# Fitting a minibinder to glycerol dehydratase

How does a small helical protein grip a surface made mostly of loops and strands, where greasy side chains lie among charged ones? It has to cover the hydrophobic groups without leaving charges or backbone polar groups cut off from both water and a partner. That is the problem posed by this site on glycerol dehydratase from Eubacteriales.

The target sequence, possibly a single domain: MENQRKVSIMIYINENIKDLRKIEEVTYGIEEEGIPYTIVRSKEKLLVDLATLASMESKLDVGIGIDENFNAALYYAKLPEDYLLFKRELTYRLEDARTLGANAACMVKGVPFKMEGGSQ

The starting minibinder, 70 residues long: SGKYLEQYRKFSIDQLKDSLARQLYVVEVFGLYVEQLKKSGEDSTNDEKTLQNFINIASDIREVLKELGQ

Structure prediction before any mutation:
């Protein structure tokens, strides 16, 4: 398992997360774009570590990290480690979680990222 | 290319500027990756297409900003 990367967007969540509703919303964003995903619980606490580890385990080179405070980040493995494509707090709006998931899939597909903050 | 103009016309100016900055960085870094593949003799055909898509996106964002006097 660990020595074979998955053909999916990888979503690494800190193992202390108990409320999965915002995680599910991220996955809905990905599913709307038709890309497979895999969720992994991780001991890593730092958002950047979660996101970068996720992207390294993804054959699609796209990872999402979500820390125990529901900060989330999208990372693409071919970018410098210190550049998170998106960094969001998921505590306020489910739409932000859904958009983050959709943008992960958009990165895979090479299409425009979704408008952040919702359409007016 | 013009493929994404309608999508970006729905964006505010601030959203367009943020999108452009992000897109230009993606183009720059992914472009270096593609050049590395070419230099090593690896097949870069699909990655070149992806890079061109990223470039086309940046171009469309710029075009919409121009329409808005930016």
């Amino acid at each position: 398992m660990e020595n074979q990367r998955k053909v999916s967007i990888m979503i690494y969540i800190n193992e202390n997360i108990k409320d999965l509703r915002k995680i599910e919303e991220v996955t809905y964003g990905i599913e709307e774009e038709g890309i497979p995903y895999t969720i992994v619980r991780s001991k890593e606490k730092l958002l950047v570590d979660l996101a970068t580890l996720a992207s390294m385990e993804s054959k699609l080179d796209v990872g999402i990290g979500i820390d125990e405070n529901f900060n989330a980040a999208l990372y693409y493995a071919k970018l410098p480690e210190d550049y998170l494509l998106f960094k969001r707090e998921l505590t306020y709006r489910l739409e932000d979680a859904r958009t983050l998931g959709a943008n992960a899939a958009c990165m895979v597909k090479g299409v425009p990222f979704k408008m952040e903050g919702g359409s007016q | 290319s013009g493929k994404y103009l309608e999508q970006y016309r729905k964006f505010s100016i601030d959203q367009l500027k943020d999108s452009l900055a992000r897109q230009l960085y993606v183009v720059e870094v992914f472009g270096l990756y593609v050049e590395q593949l070419k230099k090593s003799g690896e097949d870069s055909t699909n990655d070149e297409k992806t890079l061109q898509n990223f470039i086309n996106i940046a171009s469309d964002i710029r075009e919409v900003l121009k329409e808005l006097g930016q």

Every structure and outcome here is a prediction, and none comes from measurement. Each mutant is made from the baseline, the best design so far, and replaces it only if superior. All changes are in the binder.

## p.Tyr4His

Q: Tyr4, in the binder's opening loop, rests on target Pro112. What does histidine do here?

A: The mutant is far inferior by the score, and no binding arrangement is predicted with confidence. The smaller, more polar ring may cover the proline less well in this design.

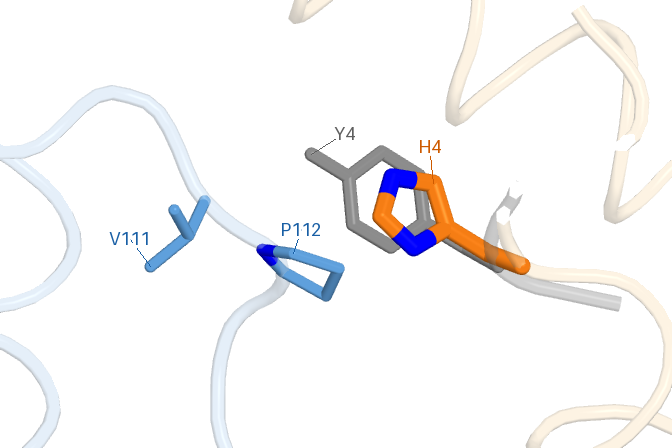
The p.Tyr4His change, with the old side chain gray, the new one orange, and target Val111 and Pro112 blue. The close-ups each come from a single predicted structure, whose polar contacts are dashed; only those that persist from model to model count as bonds in the text.

## p.Val26Gly

Q: Val26, on binder helix 2, only grazes target Leu85 and Met107. What if it becomes glycine?

A: By the score, the result is far inferior, and its placement on the target is uncertain. Losing the side chain probably leaves a gap beside hydrophobic residues and may loosen the helix.

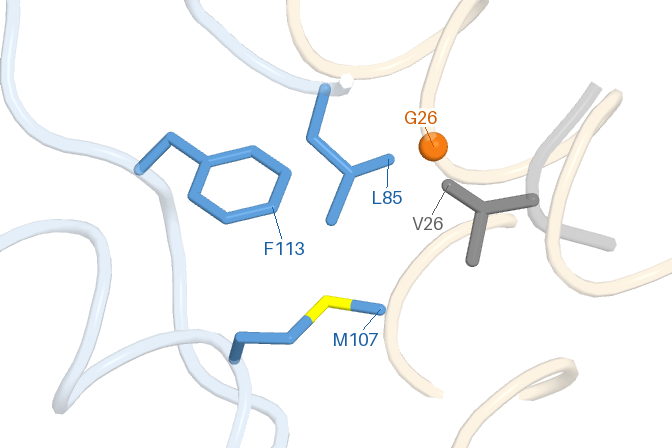
The p.Val26Gly change beside target Leu85, Met107 and Phe113.

## p.Tyr4Met

Q: How does methionine compare with binder Tyr4 against target Pro112?

A: It is far inferior by the score, with no reliable model of the complex. A flexible chain may be a poor substitute for a flat ring against proline.

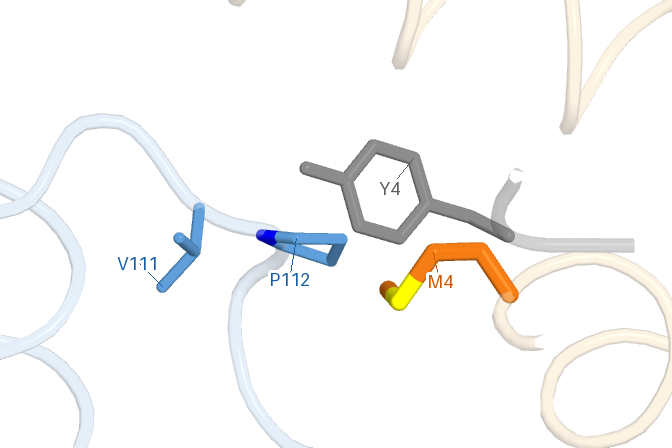
The p.Tyr4Met change, overlaid on the baseline pose, near target Val111 and Pro112.

## p.Ile57Glu

Q: Ile57, on binder helix 3, nestles against target Val111 and Pro112. How does glutamate fare?

A: This mutant is inferior by a wide margin and has no dependable docking position. The likely cost is pressing a charge against nonpolar side chains that cannot replace its surrounding water.

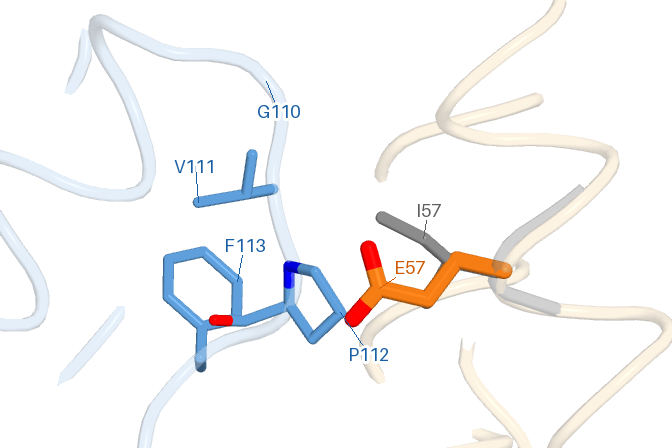
The p.Ile57Glu change, overlaid on the baseline pose, near target Gly110 through Phe113.

## p.Asp18Ser

Q: Asp18, on binder helix 2, lies near target Glu116, another negative charge. What follows from a neutral serine?

A: The mutant is inferior by the score. Removing a repulsion might be expected to help, but the predicted complex is too uncertain for contacts to explain the result.

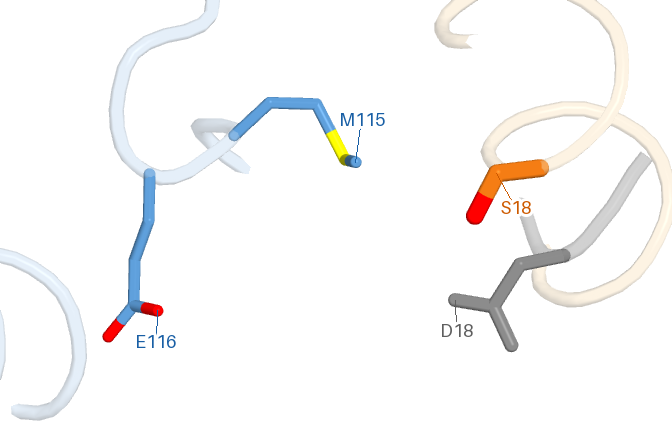
The p.Asp18Ser change near target Met115 and Glu116.

## p.Tyr8Arg + p.Tyr25Phe + p.Phe30Asp

Q: Tyr8 on binder helix 1 touches target Pro112. On helix 2, Tyr25 meets target Pro80 and Tyr83, and Phe30 meets target Tyr76. What if they become arginine, phenylalanine and aspartate?

A: The combination is far inferior by the score, with no trustworthy placement. Trading two rings for charges plausibly weakens the packing, though no single change can be blamed.

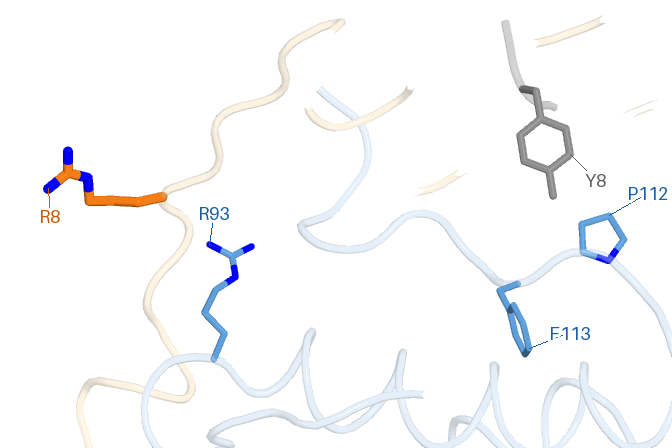
The p.Tyr8Arg change, overlaid on the baseline pose, near target Arg93, Pro112 and Phe113.

## p.Tyr4Trp + p.Gln7Asn + p.Tyr8His

Q: Binder Tyr4 and Tyr8 lean on target Pro112, which Gln7 on helix 1 just brushes. What comes of tryptophan at 4, asparagine at 7 and histidine at 8?

A: A far inferior mutant results, and its contacts are unresolved. Reshaping three neighbours at once may spoil their shared fit around the proline.

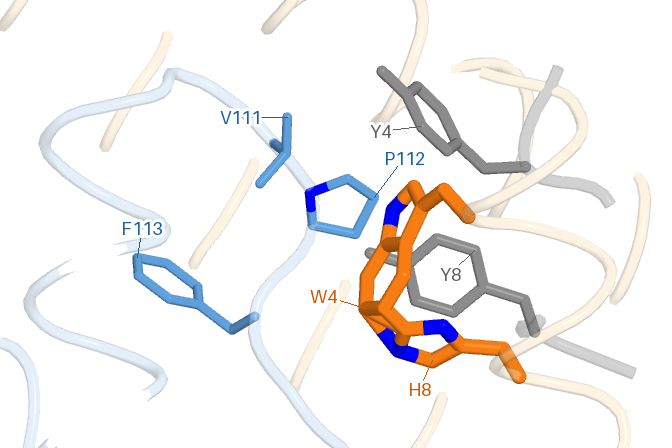
The p.Tyr4Trp and p.Tyr8His changes, overlaid on the baseline pose, near target Val111, Pro112 and Phe113.

## p.Tyr4His + p.Val26Ile + p.Asn56Asp

Q: Binder Tyr4 sits on target Pro112, Val26 skims target Leu85 and Met107, and Asn56 on helix 3 has no lasting target contact. How do histidine, isoleucine and aspartate fare together?

A: This mutant is superior by the score and becomes the baseline. Ile26 packs against target Leu85, Met107 and Phe113. His4 keeps the Pro112 contact, now joined by binder Gln7, while Asp56 has no steady partner. Binder Asp18 is no longer close to target Glu116.

Fuller hydrophobic packing at 26 is a plausible reason, especially as p.Tyr4His alone is far inferior, but the mutant does not isolate that effect.

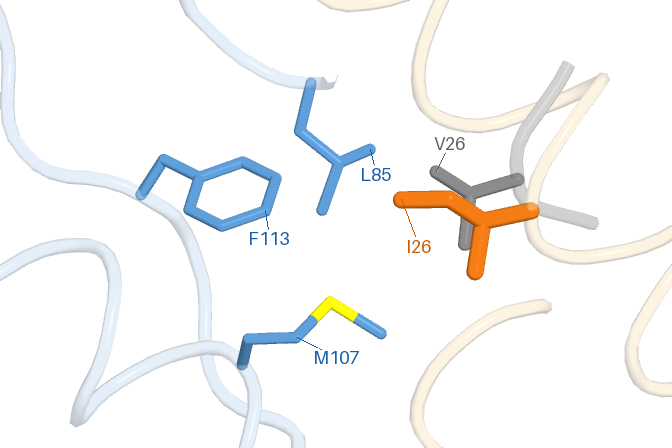
The p.Val26Ile change beside target Leu85, Met107 and Phe113.

## p.Ile57Leu

Q: Binder Ile57 lies against target Val111 and Pro112. Does its isomer leucine behave differently?

A: Leucine is superior by the score and is carried forward. It keeps both contacts, and helix 3 gains a salt bridge from Asp47 to target Lys78 and a hydrogen bond from Asn53 to the backbone of target Gly110. Moving the side chain's branch point may let the whole helix settle better.

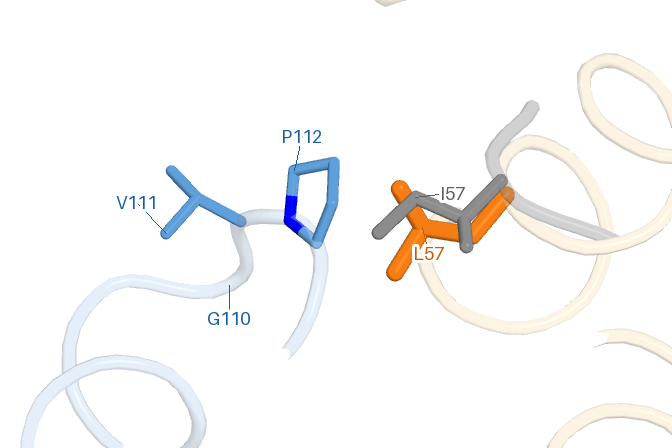
The p.Ile57Leu change beside target Gly110, Val111 and Pro112.

## p.Tyr8Arg + p.Tyr25Arg + p.Tyr33Trp

Q: Binder Tyr8 contacts target Pro112, while Tyr25 and Tyr33 on helix 2 contact target Tyr83 and Lys78, respectively. What do two arginines and a tryptophan do?

A: By the score they are far inferior, leaving the binder's position in doubt. Added charge and bulk could each disturb the packing.

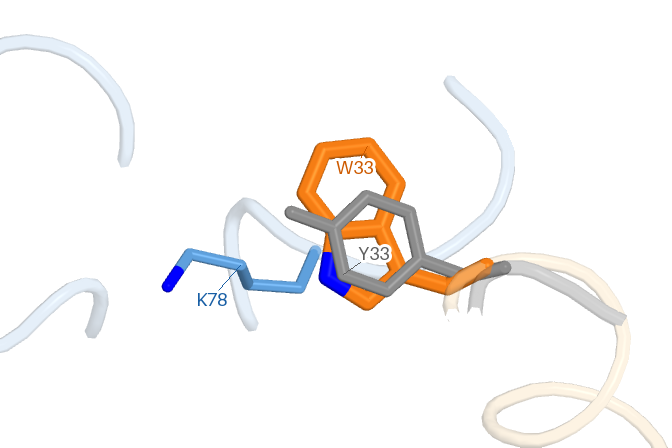
The p.Tyr33Trp change, overlaid on the baseline pose, near target Lys78.

## p.Arg22Glu

Q: In this baseline, Arg22 on binder helix 2 lies across target Phe86 and Phe113, near target Arg88, and forms a salt bridge with target Glu116. What if its charge is reversed?

A: The mutant is far inferior by the score. Glu22 makes only glancing contact with target Leu85 and Phe86. Losing the packing and salt bridge probably outweighs any relief from repulsion by Arg88.

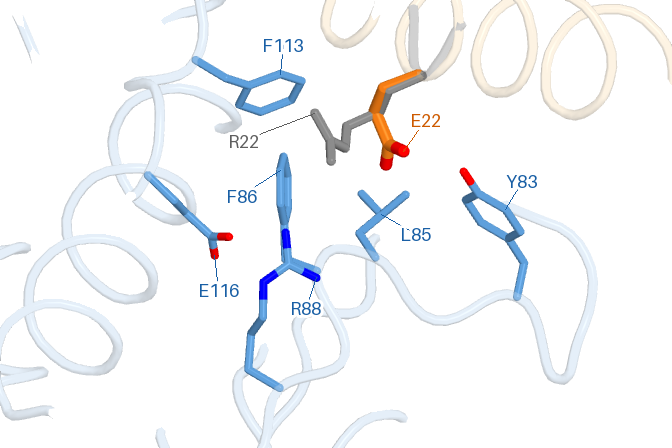
The p.Arg22Glu change among target Leu85, Phe86, Arg88, Phe113 and Glu116.

## p.Phe54Leu

Q: Phe54, on binder helix 3, presses on target Met107. How does leucine compare?

A: It is inferior by a large margin, and no convincing complex emerges. Aromatic rings pair well with methionine's sulfur, so a smaller aliphatic group may not suffice.

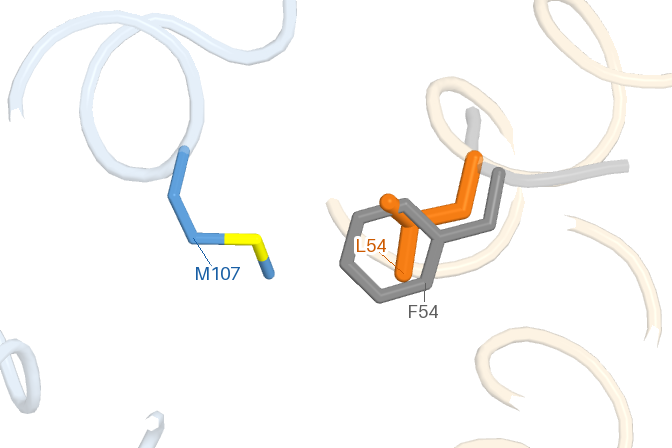
The p.Phe54Leu change beside target Met107.

## p.Arg22Trp + p.Tyr25Phe + p.Leu57Gly

Q: Binder Arg22 engages target Phe86, Phe113 and Glu116, Tyr25 meets target Tyr83, and Leu57 covers target Val111 and Pro112. What about tryptophan, phenylalanine and glycine in their places?

A: The trio is far inferior by the score and cannot be placed reliably. Loss of the leucine side chain or of the arginine could be responsible.

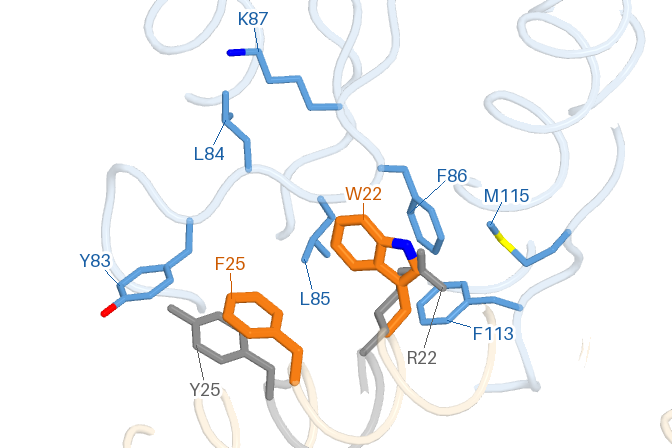
The p.Arg22Trp and p.Tyr25Phe changes near target Tyr83, Leu85, Phe86 and Phe113.

## p.Tyr8Met + p.Phe11His + p.Gln15Asp

Q: Binder Tyr8 touches target Pro112, while Phe11 in a loop and Gln15 on helix 2 share target Met115. How do methionine, histidine and aspartate perform?

A: Together they are far inferior by the score, with no clear binding geometry. More polar surroundings may suit Met115 poorly, though the lost ring at 8 could also matter.

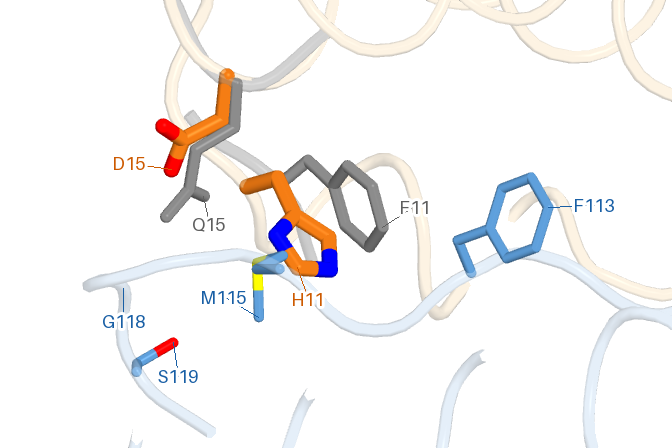
The p.Phe11His and p.Gln15Asp changes, overlaid on the baseline pose, near target Phe113 and Met115.

## p.Val29Gly

Q: Val29, on binder helix 2, sits against target Leu79, Pro80 and Tyr83. What happens without its side chain?

A: The mutant is far superior by the score and becomes the baseline. Gly29 only brushes those residues and target Lys78, while binder Ile26 regains packing on target Met107 that had lapsed in the previous baseline. Glycine usually destabilizes a helix, but here removing bulk may let the helix seat better against the target loop.

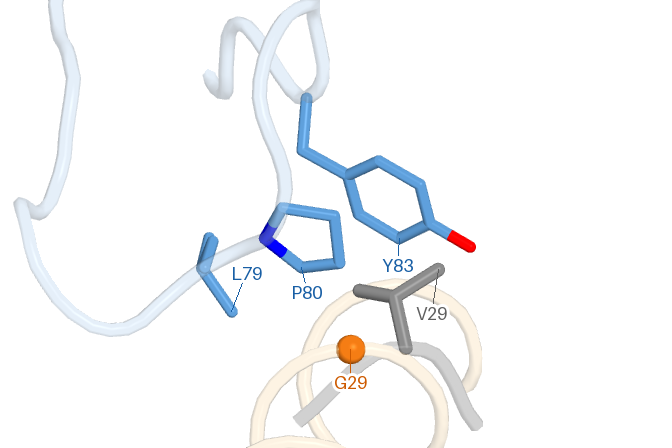
The p.Val29Gly change beside target Leu79, Pro80 and Tyr83.

## p.His4Val + p.Arg22Lys + p.Tyr33Phe

Q: Binder His4 touches target Pro112, and Tyr33 touches target Lys78. Binder Arg22 spans target Phe86 and Phe113 and now hydrogen bonds to the backbone of target Leu85. What if 4 becomes valine, 22 lysine and 33 phenylalanine?

A: The result is far inferior by the score. Val4 and Phe33 keep their partners, and binder Tyr25 gains contact with Leu85. Lys22 stays on Phe86 and near target Arg88 but loses Phe113 and the hydrogen bond. That suggests a cost at 22, without clearing the other changes.

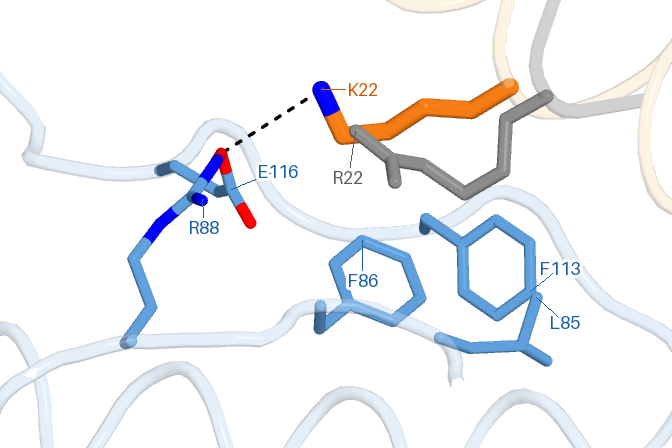
The p.Arg22Lys change among target Leu85, Phe86, Arg88 and Phe113.

## p.Tyr33Gln

Q: Binder Tyr33 lies along target Lys78. What does glutamine do there?

A: By the score it is far inferior, although Gln33 still touches Lys78. The contacts do not explain the drop; perhaps a broad ring covers lysine's carbon chain better.

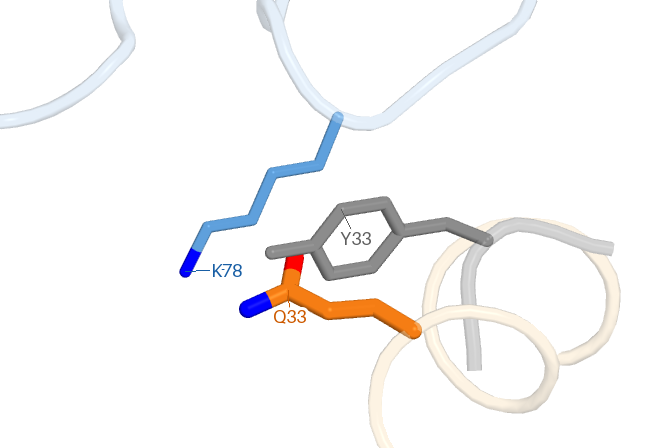
The p.Tyr33Gln change beside target Lys78.

## p.Arg22Ser

Q: Binder Arg22 reaches target Phe86, Phe113 and the Leu85 backbone, close to the like charge of target Arg88. How does a small, neutral serine compare?

A: Serine is inferior by the score. It retains only Phe86, while binder Tyr25 picks up Leu85. Escaping Arg88 apparently does not repay the lost packing and hydrogen bond.

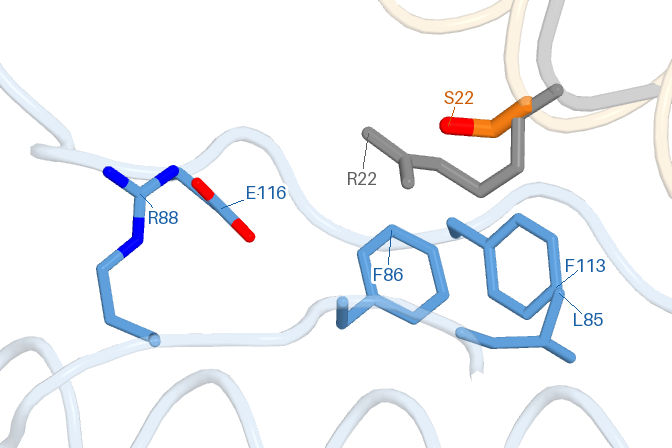
The p.Arg22Ser change among target Leu85, Phe86, Arg88 and Phe113.

## The resulting design

The best design carries p.Tyr4His + p.Val26Ile + p.Val29Gly + p.Asn56Asp + p.Ile57Leu. It is far superior to the start by the score, and its interface is predicted with confidence.

Its sequence: SGKHLEQYRKFSIDQLKDSLARQLYIVEGFGLYVEQLKKSGEDSTNDEKTLQNFIDLASDIREVLKELGQ

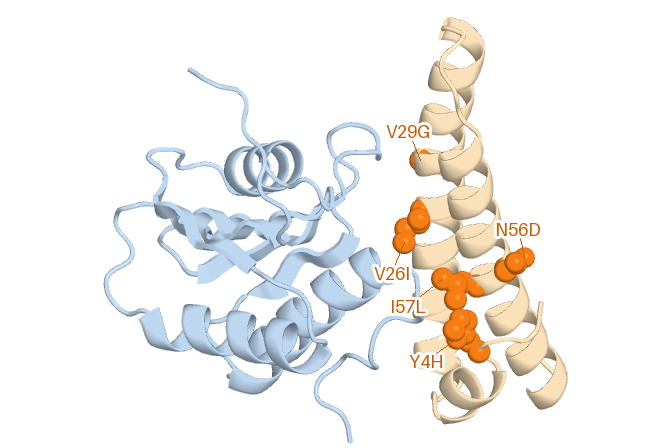
The final complex, with the target pale blue, the binder pale orange and side chains that differ from the start as orange spheres.

## What this target wants from a binder

The predictions favor closely fitted hydrophobic packing. Binder Ile26 covers target Leu85, Met107 and Phe113, an aromatic Phe54 meets target Tyr76 and Met107, and Leu57 suits target Val111 and Pro112. At binder position 29, facing the target's Pro80 loop, glycine is strongly preferred to valine.

Arginine is favored at binder position 22, probably because it combines reach across two target rings with backbone hydrogen bonding. Other polar links run from binder Asp47 to target Lys78, and from binder Gln15, Tyr25 and Asn53 to the target backbone at Glu116, Asp82 and Gly110, respectively.

Around this core, the favored design places rings: His4 and Tyr8 on target Pro112, Phe11 on target Met115, Tyr25 on target Tyr83, Phe30 on target Tyr76 and Tyr33 on target Lys78. The evidence for binder positions 8, 11, 25 and 30 is weaker, since they change only in combinations.

In the binder, the predictions argue against glutamate at 22 or 57, serine at 18 or 22, glycine at 26, and swapping the rings at 4, 33 or 54 for flexible chains.